Mutating a nanobody against a phage major tail protein

The target is the major tail protein of an uncultured Caudovirales phage.

Target sequence: MGLSNTGGKITYLNMKGGKFARKQANGDIELFDAVDGVITAAEFKDDEYNGTKFRKLLLTLVDGDERYLVQVRTDSGYFRGLTNSIANADIAQPVKLIASSKQVDGKPQTTIFVNQGGHALKWKWTKDNMGELPPLDSVKLKGKTVYDNSKQLEFFEQFWLGLVKTAAHAPAAVEAEDEAPF

Starting nanobody, numbered sequentially along the chain: DVQLVESGGGSVQAGGSLRLSCAASGKITSNTTIGWFRQAPGKEREGVAAGYWSGDRTYYADSVKGRFTVSLDNAENTVYLQMNSLKPEDTALYYCAAQNVLLIRPLLPLLYDYWGQGTQVTVSS

Here is the predicted structure of the unmutated complex.
Amino acid sequence: MGLSNTGGKITYLNMKGGKFARKQANGDIELFDAVDGVITAAEFKDDEYNGTKFRKLLLTLVDGDERYLVQVRTDSGYFRGLTNSIANADIAQPVKLIASSKQVDGKPQTTIFVNQGGHALKWKWTKDNMGELPPLDSVKLKGKTVYDNSKQLEFFEQFWLGLVKTAAHAPAAVEAEDEAPF
Amino acid sequence: DVQLVESGGGSVQAGGSLRLSCAASGKITSNTTIGWFRQAPGKEREGVAAGYWSGDRTYYADSVKGRFTVSLDNAENTVYLQMNSLKPEDTALYYCAAQNVLLIRPLLPLLYDYWGQGTQVTVSS
């Protein structure tokens, strides 16, 4: 075979129970606590399961010759945690994504922690420092407050898309400075 | 799937110019990244230039900045590499490559799934 294949194999990872899940060829599910690499692409797609539509982030990481594609639903705590931490990352350098799920008051709370340079990255947008993150909308229905985070999810999606375009100016090798696009 | 066919290679004296063409077909979208790569004998394949199919951004290796220009003809589904002020060290087999996502590091060959056959550029002293 005369292939000059420079692409690495892609390992697809989904979120399951606070872990990264890989489906093997025989149908078995292999679970991992973490994935390491440099982020090389991010995109969003709509998908559907049993008539229910949802949106997901497809995040590509590279570690040596390995390519990982992590799929994260945007309506999940995984997406919120991941995005909030990545906002403080140096996207040109390796990261470690650590999946987590905890039971709080009988309900699962999920997130993805991001470590870089041996340190856990803090969230950029918090209750005490919302920055440009839109507040949650709320309405009362039958005496209860119901929250709508759709503006926040749109803000997060635009953040990722902007990050991809901005990071594309960073050199992949030993480059001294960024250059303006032409 | 994306198919890529390079053309326009040849021999030229130092200081001369060449324009390479990459005819693209198949499933190409505004989220497609197209890159130009080269490989000289005994060396690893290296990124030369790249751009998004949308035309939003272009990227160049330091060794070719100011001399090479990437352009896109949407009507002909063709990407061009205009190479000016050619030097003997530009001698290589030049490849066009594509990936159907916006790449953050578009000069890394390992990120591209679709490749052309290559076209030879030879620059003599």
């Amino acid at each position: 075979m005369g292939l000059s294949n420079t692409g690495g194999k892609i390992t697809y990872l989904n979120m399951k129970g606070g872990k990264f899940a890989r489906k093997q060829a025989n149908g078995d599910i292999e679970l991992f606590d973490a994935v390491d690499g440099v982020i090389t692409a991010a995109e969003f797609k709509d998908d559907e399961y049993n008539g229910t539509k949802f949106r997901k982030l497809l995040l590509t990481l590279v570690d040596g010759d390995e390519r990982y594609l992590v799929q994260v639903r945007t309506d999940s705590g995984y997406f919120r945690g991941l995005t909030n931490s990545i906002a403080n990352a140096d996207i040109a350098q390796p990261v470690k994504l650590i999946a987590s799920s905890k039971q709080v008051d009988g309900k699962p709370q999920t997130t993805i922690f991001v470590n870089q340079g041996g340190h856990a990255l803090k969230w950029k947008w918090t209750k005490d420092n919302m920055g440009e993150l839109p507040p949650l909308d709320s309405v009362k229905l039958k005496g209860k407050t119901v929250y709508d985070n759709s503006k926040q999810l749109e803000f997060f999606e635009q953040f990722w898309l902007g990050l991809v375009k901005t990071a594309a100016h960073a050199p992949a090798a030993v480059e001294a400075e960024d250059e303006a696009p032409f | 799937d994306v198919q890529l066919v390079e053309s326009g290679g040849g021999s030229v004296q130092a200081g001369g110019s060449l324009r390479l063409s990459c005819a693209a077909s198949g499933k190409i979208t505004s989220n497609t990244t197209i890159g130009w790569f080269r490989q000289a004998p005994g060396k690893e394949r290296e990124g030369v230039a790249a751009g998004y199919w949308s035309g939003d951004r272009t990227y160049y290796a330091d060794s070719v900045k100011g001399r090479f220009t990437v352009s896109l003809d949407n009507a002909e589904n063709t990407v061009y590499l205009q190479m000016n002020s050619l030097k003997p060290e530009d001698t290589a087999l030049y490849y066009c490559a594509a990936q159907n996502v916006l790449l953050i590091r578009p000069l890394l060959p390992l990120l591209y799934d679709y490749w052309g056959q290559g076209t030879q550029v030879t620059v003599s002293s």

All structures and binding effects described here are computed predictions, not measurements.

1. Q: The nanobody's L111, in CDR3, rests against the target's T40. What does L111E do? A: The variant ranks worse, so the starting sequence remains the working design. It has no reliable docking position, which leaves open whether glutamate's charge or its shape is the difficulty.

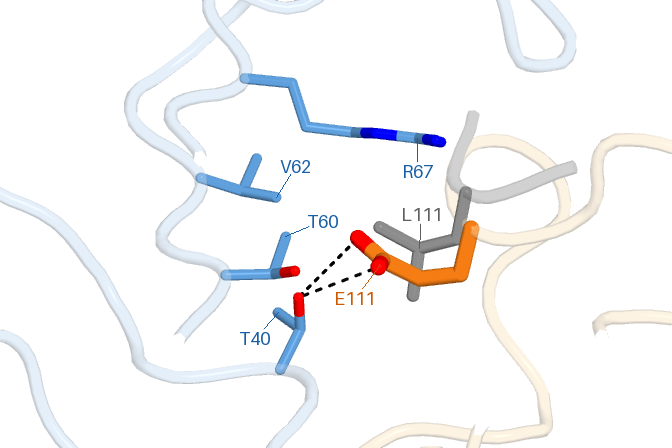
L111E near the target's T40, T60, V62 and R67, with the old side chain in gray, the new one in orange and target residues in blue. The close-ups each come from a single predicted structure, whose polar contacts are dashed; some don't hold up in repeat predictions, and the text doesn't count them.

2. Q: In CDR2, Y52 grazes the target's V164 and A168, while R105 in CDR3 touches its V38 and hydrogen-bonds to the backbone of A92. How does Y52W/R105Y fare? A: The predicted effect is positive, and both mutations are kept. The nanobody shifts, with W52 lying against the target's helical K165 and A168, and Y105 against V38 and T40. Larger aromatic surfaces may cover these patches better, though neither mutation can be credited alone.

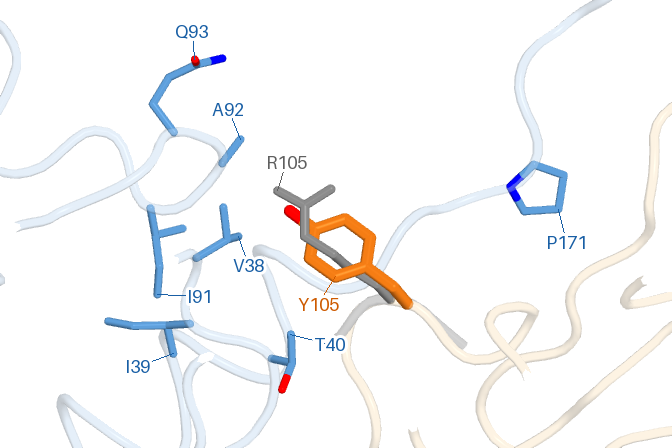
R105Y beside the target's V38, I39, T40 and A92.

3. Q: CDR3's Q99 only brushes the target's R67. Its neighbor in the loop, L110, contacts V62 and R67 and hydrogen-bonds through its backbone to G8 and R67. What comes of Q99R/L110I? A: This variant ranks higher and becomes the working design. R99 hydrogen-bonds to the target's T60, despite sitting near the like charge of R67. I110 keeps the backbone bond to R67 and fits against G8, D65, E66 and R67. As the pose shifts, the nanobody's W52 and D56 reach H169 and L111 reaches V62, while I104 leaves I39. The benefit may be spread across this rearrangement.

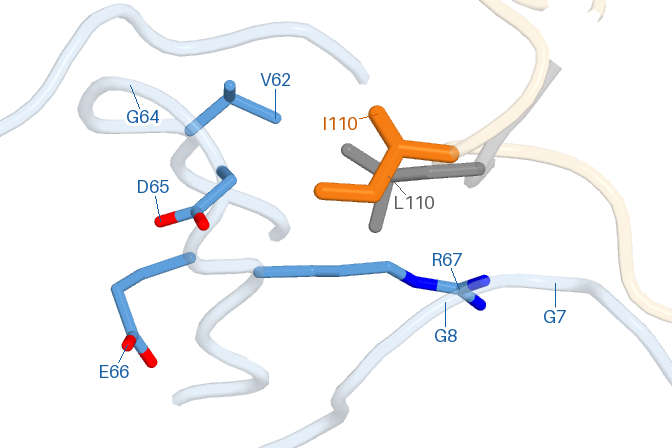
L110I among the target's G8, V62, D65, E66 and R67.

4. Q: The nanobody's Y105 lies on the target's V38 and T40. What happens when Y105F removes its hydroxyl? A: It ranks lower, and tyrosine stays. Phenylalanine keeps those contacts and adds A92, but the pose moves and the nanobody's D56 loses its hydrogen bond to H169. The hydroxyl has no steady hydrogen-bond partner on the target, so any role in positioning the loop is probably indirect.

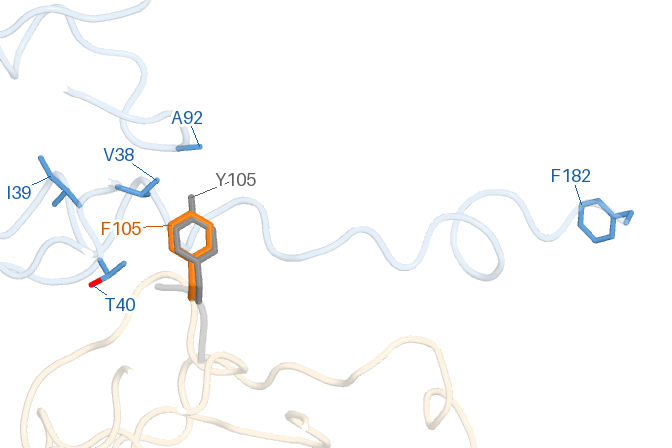
Y105F with the target's V38, T40 and A92.

5. Q: R99 hydrogen-bonds to the target's T60 close to R67, whereas L108, also in CDR3, has no lasting target contact. What is the effect of R99L/L108A? A: The pair is predicted to diminish binding sharply and is dropped. No dependable pose emerges. Leucine removes the like-charge pairing but cannot bond to T60, and alanine might deprive the loop of internal support. Either could be responsible.

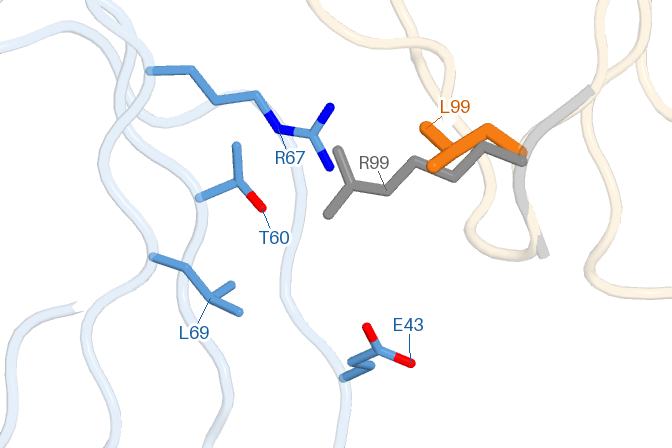
R99L near the target's T60 and R67, with the variant laid onto the earlier design's pose.

6. Q: R99Q/I110E restores the original glutamine in place of the arginine bonded to T60, and puts an acid where I110 meets the target's G8, D65, E66 and R67. How does it rank? A: Far worse, leaving the working design unchanged. Its placement on the target is uncertain. Glutamate could be repelled by D65 and E66, and the T60 bond may go too, but these effects cannot be separated.

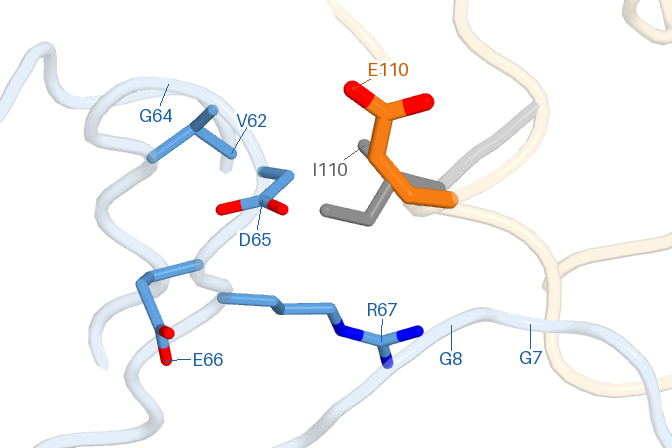
I110E near the target's G8, D65, E66 and R67, with the variant laid onto the earlier design's pose.

7. Q: CDR3's V101 sits against the target's A41 and E43, and Y105 against V38 and T40. What does V101A/Y105W bring? A: The predicted effect is strongly negative, so neither mutation is kept. A101 hardly reaches its former partners. W105 touches T40 and A92 and hydrogen-bonds to the backbone of I39, while the nanobody's D56 loses its bond to H169. Thinner packing at 101, extra bulk at 105, or both may outweigh the new bond.

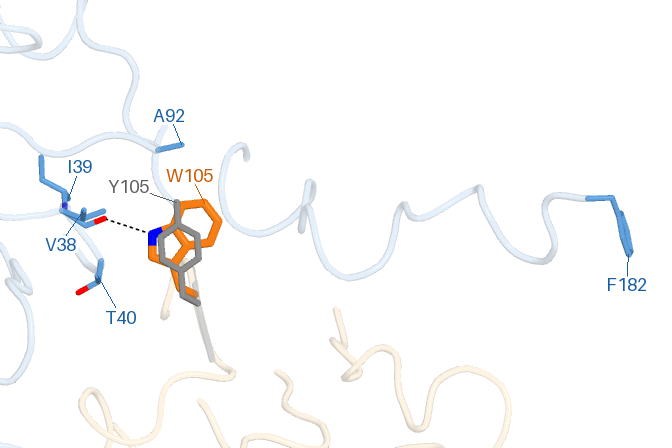
Y105W beside the target's V38, I39, T40 and A92.

8. Q: In CDR2, Y59 hydrogen-bonds to the backbone of the target's A168. Where does Y59T land? A: It ranks better and joins the working design. T59 itself makes no consistent target contact, but the nanobody's R57 now leans on A168, and D56 bonds to H169 through its backbone instead of its side chain. Removing the large ring plausibly lets CDR2 settle differently against the helix.

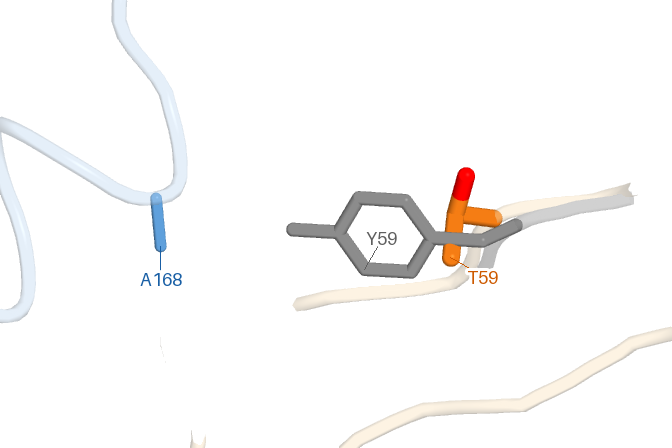
Y59T near the target's A168.

9. Q: At this point, the nanobody's Y105 rests on the target's T40. What does swapping its ring for leucine, in Y105L, do? A: The variant ranks much lower and is set aside. Leucine still touches T40, but the pose changes and the nanobody's W52 loses contact with H169. As with phenylalanine, the local contact survives while a CDR2 contact disappears, suggesting that tyrosine helps orient the whole nanobody.

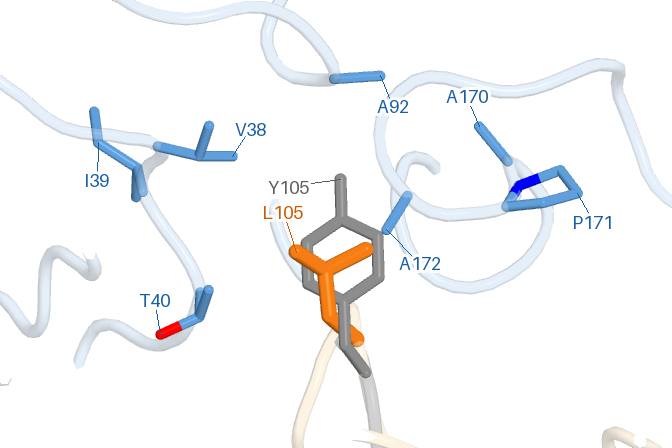
Y105L with the target's V38, T40 and A92.

10. Q: The backbone of CDR2's D56 bonds to the target's H169, and CDR3's Y112 just skims R67. How does D56G/Y112F turn out? A: Predicted binding falls steeply, and the working design stands. G56 only grazes H169 and D178, while F112 remains marginal at R67. The pose shifts, and the target's terminal F182 meets the nanobody's I34, V70 and L72, with no net benefit. Glycine may loosen CDR2, although the lost hydroxyl at 112 could also matter.

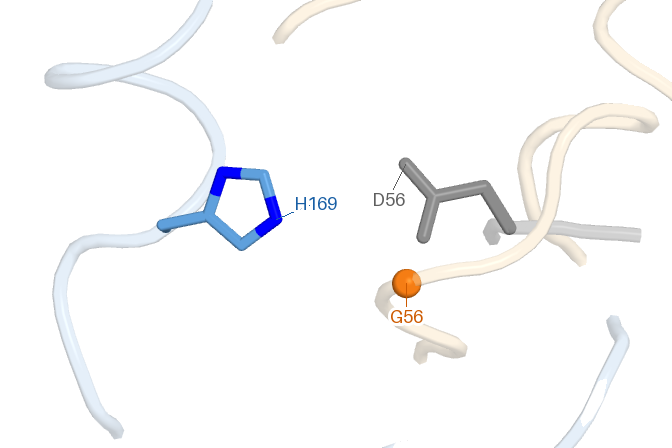
D56G beside the target's H169.

11. Q: R99 bonds to the target's T60 and lies along R67, which forms a salt bridge with CDR3's D113. What follows from R99W/D113E? A: This pair ranks far worse and is discarded. E113 preserves the salt bridge, but W99 finds no stable partner. In the shifted pose, the nanobody's I104 leaves V164, and I110 loses its packing against V62 and R67. Keeping the charge pair appears insufficient when the surrounding fit is disturbed.

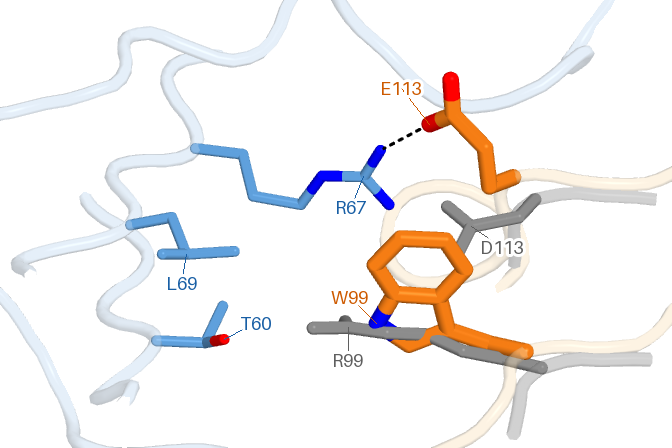
R99W/D113E near the target's T60, R67 and L69.

12. Q: D56E/R99K preserves both charges, at the nanobody residues that bond to the target's H169 and T60. What is the result? A: The predicted effect is heavily negative, so D56 and R99 remain. E56 trades the H169 bond for a salt bridge with K165. K99 stays near R67 without bonding to T60, perhaps keeping the repulsion without the compensation. The nanobody's Y105 regains V38, but I104 loses V164 and I110 loses V62. Charge alone seems a poor guide to this pair.

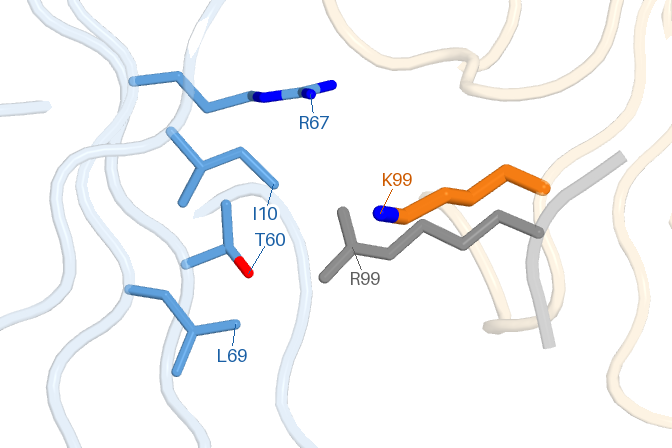
R99K near the target's T60, R67 and L69.

13. Q: The nanobody's D56 holds the target's H169 through a backbone hydrogen bond. What does D56P do there? A: It ranks far lower and is not carried forward. Proline makes no sustained target contact, W52 parts from K165 and R57 from A168, although Y105 picks up V38. Proline lacks a backbone NH and restricts the chain's geometry, so it probably distorts the CDR2 turn facing the helix.

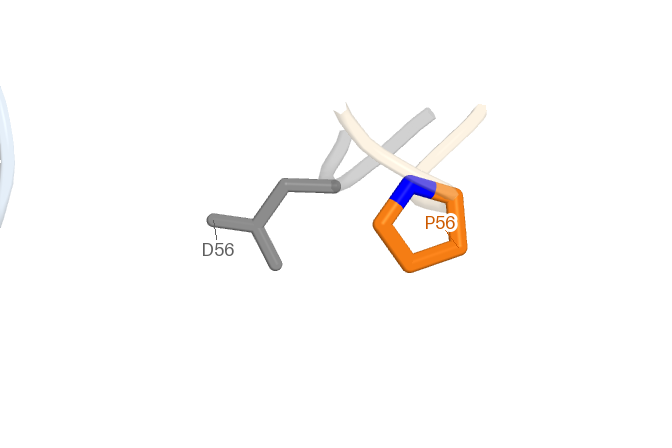
D56P, with the old binder laid onto the new pose and no target residue close enough to be drawn.

14. Q: I110 nestles among the target's G8, V62, D65, E66 and R67, with a backbone bond to R67. How does I110N compare? A: It is predicted to diminish binding greatly, and isoleucine stays. Asparagine retains only the backbone bond. The nanobody's R99 also stops leaning on R67, and L111 on V62. Despite its charged surroundings, this spot seems to need a nonpolar side chain that fills it.

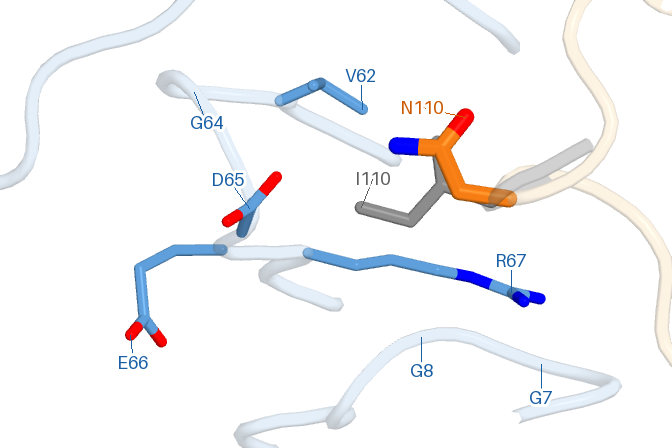
I110N among the target's G8, V62, D65, E66 and R67.

15. Q: The nanobody's L111 now touches the target's T40 and V62, and its backbone bonds to R67. What about L111D? A: The mutation is predicted to boost binding and enters the working design. Aspartate keeps the backbone bond and replaces the nonpolar contacts with a hydrogen bond to T40. Its short side chain may be well placed to meet the threonine hydroxyl. Glutamate ranked worse here, but it is longer and was tried in the starting sequence, so length or context could explain the difference.

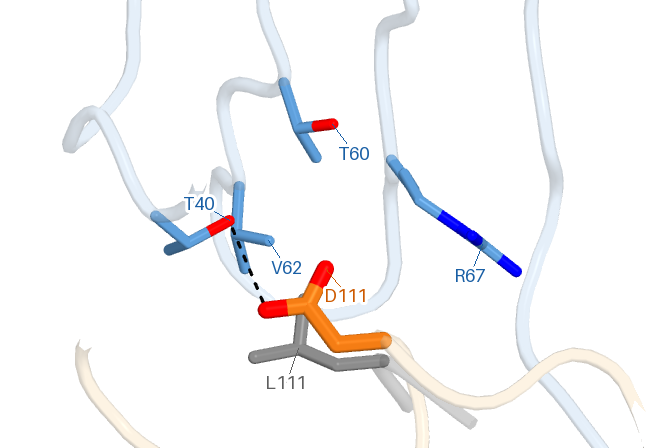
L111D with the target's T40, T60, V62 and R67.

16. Q: With D111 next door, I110 contacts the target's G8, V62, D65 and R67. What does I110H change? A: The variant ranks worse, and the working design is retained. Histidine keeps G8, D65 and the backbone bond to R67, but no longer fits against V62 or R67. Like asparagine, the polar ring seems unable to replace isoleucine's hydrophobic contact.

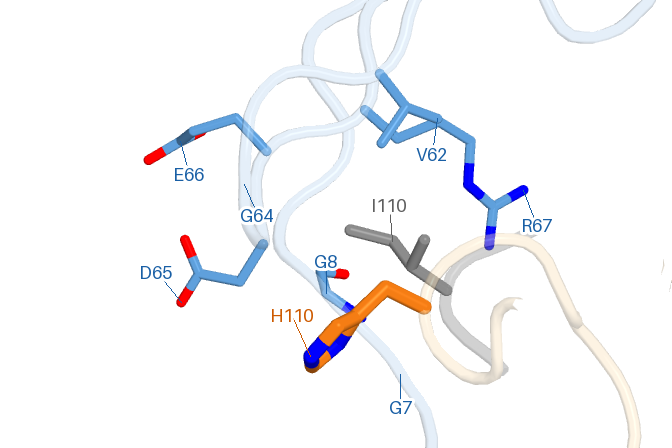
I110H beside the target's G8, V62, D65 and R67.

The best design overall carries Y52W/Y59T/Q99R/R105Y/L110I/L111D. It ranks far higher than the starting nanobody, and its interface is predicted with confidence.

Final sequence: DVQLVESGGGSVQAGGSLRLSCAASGKITSNTTIGWFRQAPGKEREGVAAGWWSGDRTTYADSVKGRFTVSLDNAENTVYLQMNSLKPEDTALYYCAARNVLLIYPLLPIDYDYWGQGTQVTVSS

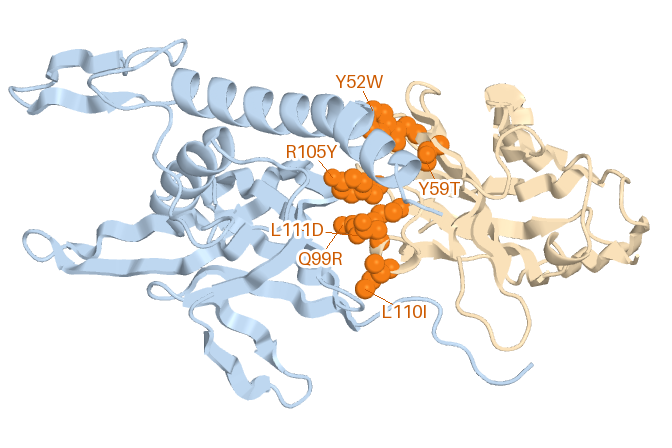
The final complex, with the target in pale blue, the nanobody in pale orange and side chains that differ from the start as orange spheres.

The predictions favor a binder that spans the target's strands around T40, T60 and R67 and its helix from V164 to H169. On the strands, CDR3 offers arginine at 99 to bond with T60, and tyrosine at 105 and aspartate at 111 to meet T40. Isoleucine at 110 fills the space by G8 and V62, and valine at 101 covers A41 and E43. The target's R67 is held by the backbone of nanobody residues 110 to 112 and by a salt bridge with D113. I104, never mutated, links the two patches, bonding backbone to backbone with T40 while touching V164 and A167.

On the helix, the predictions favor a large aromatic at nanobody position 52 against K165 and A168, and threonine over tyrosine at 59, with R57 engaging A168 and H169. They disfavor polar residues at 110, phenylalanine or leucine at 105, and proline at 56. Replacing R99, shrinking V101, putting tryptophan at 105 and using glycine or glutamate at 56 also look risky, although each was tried only alongside another mutation.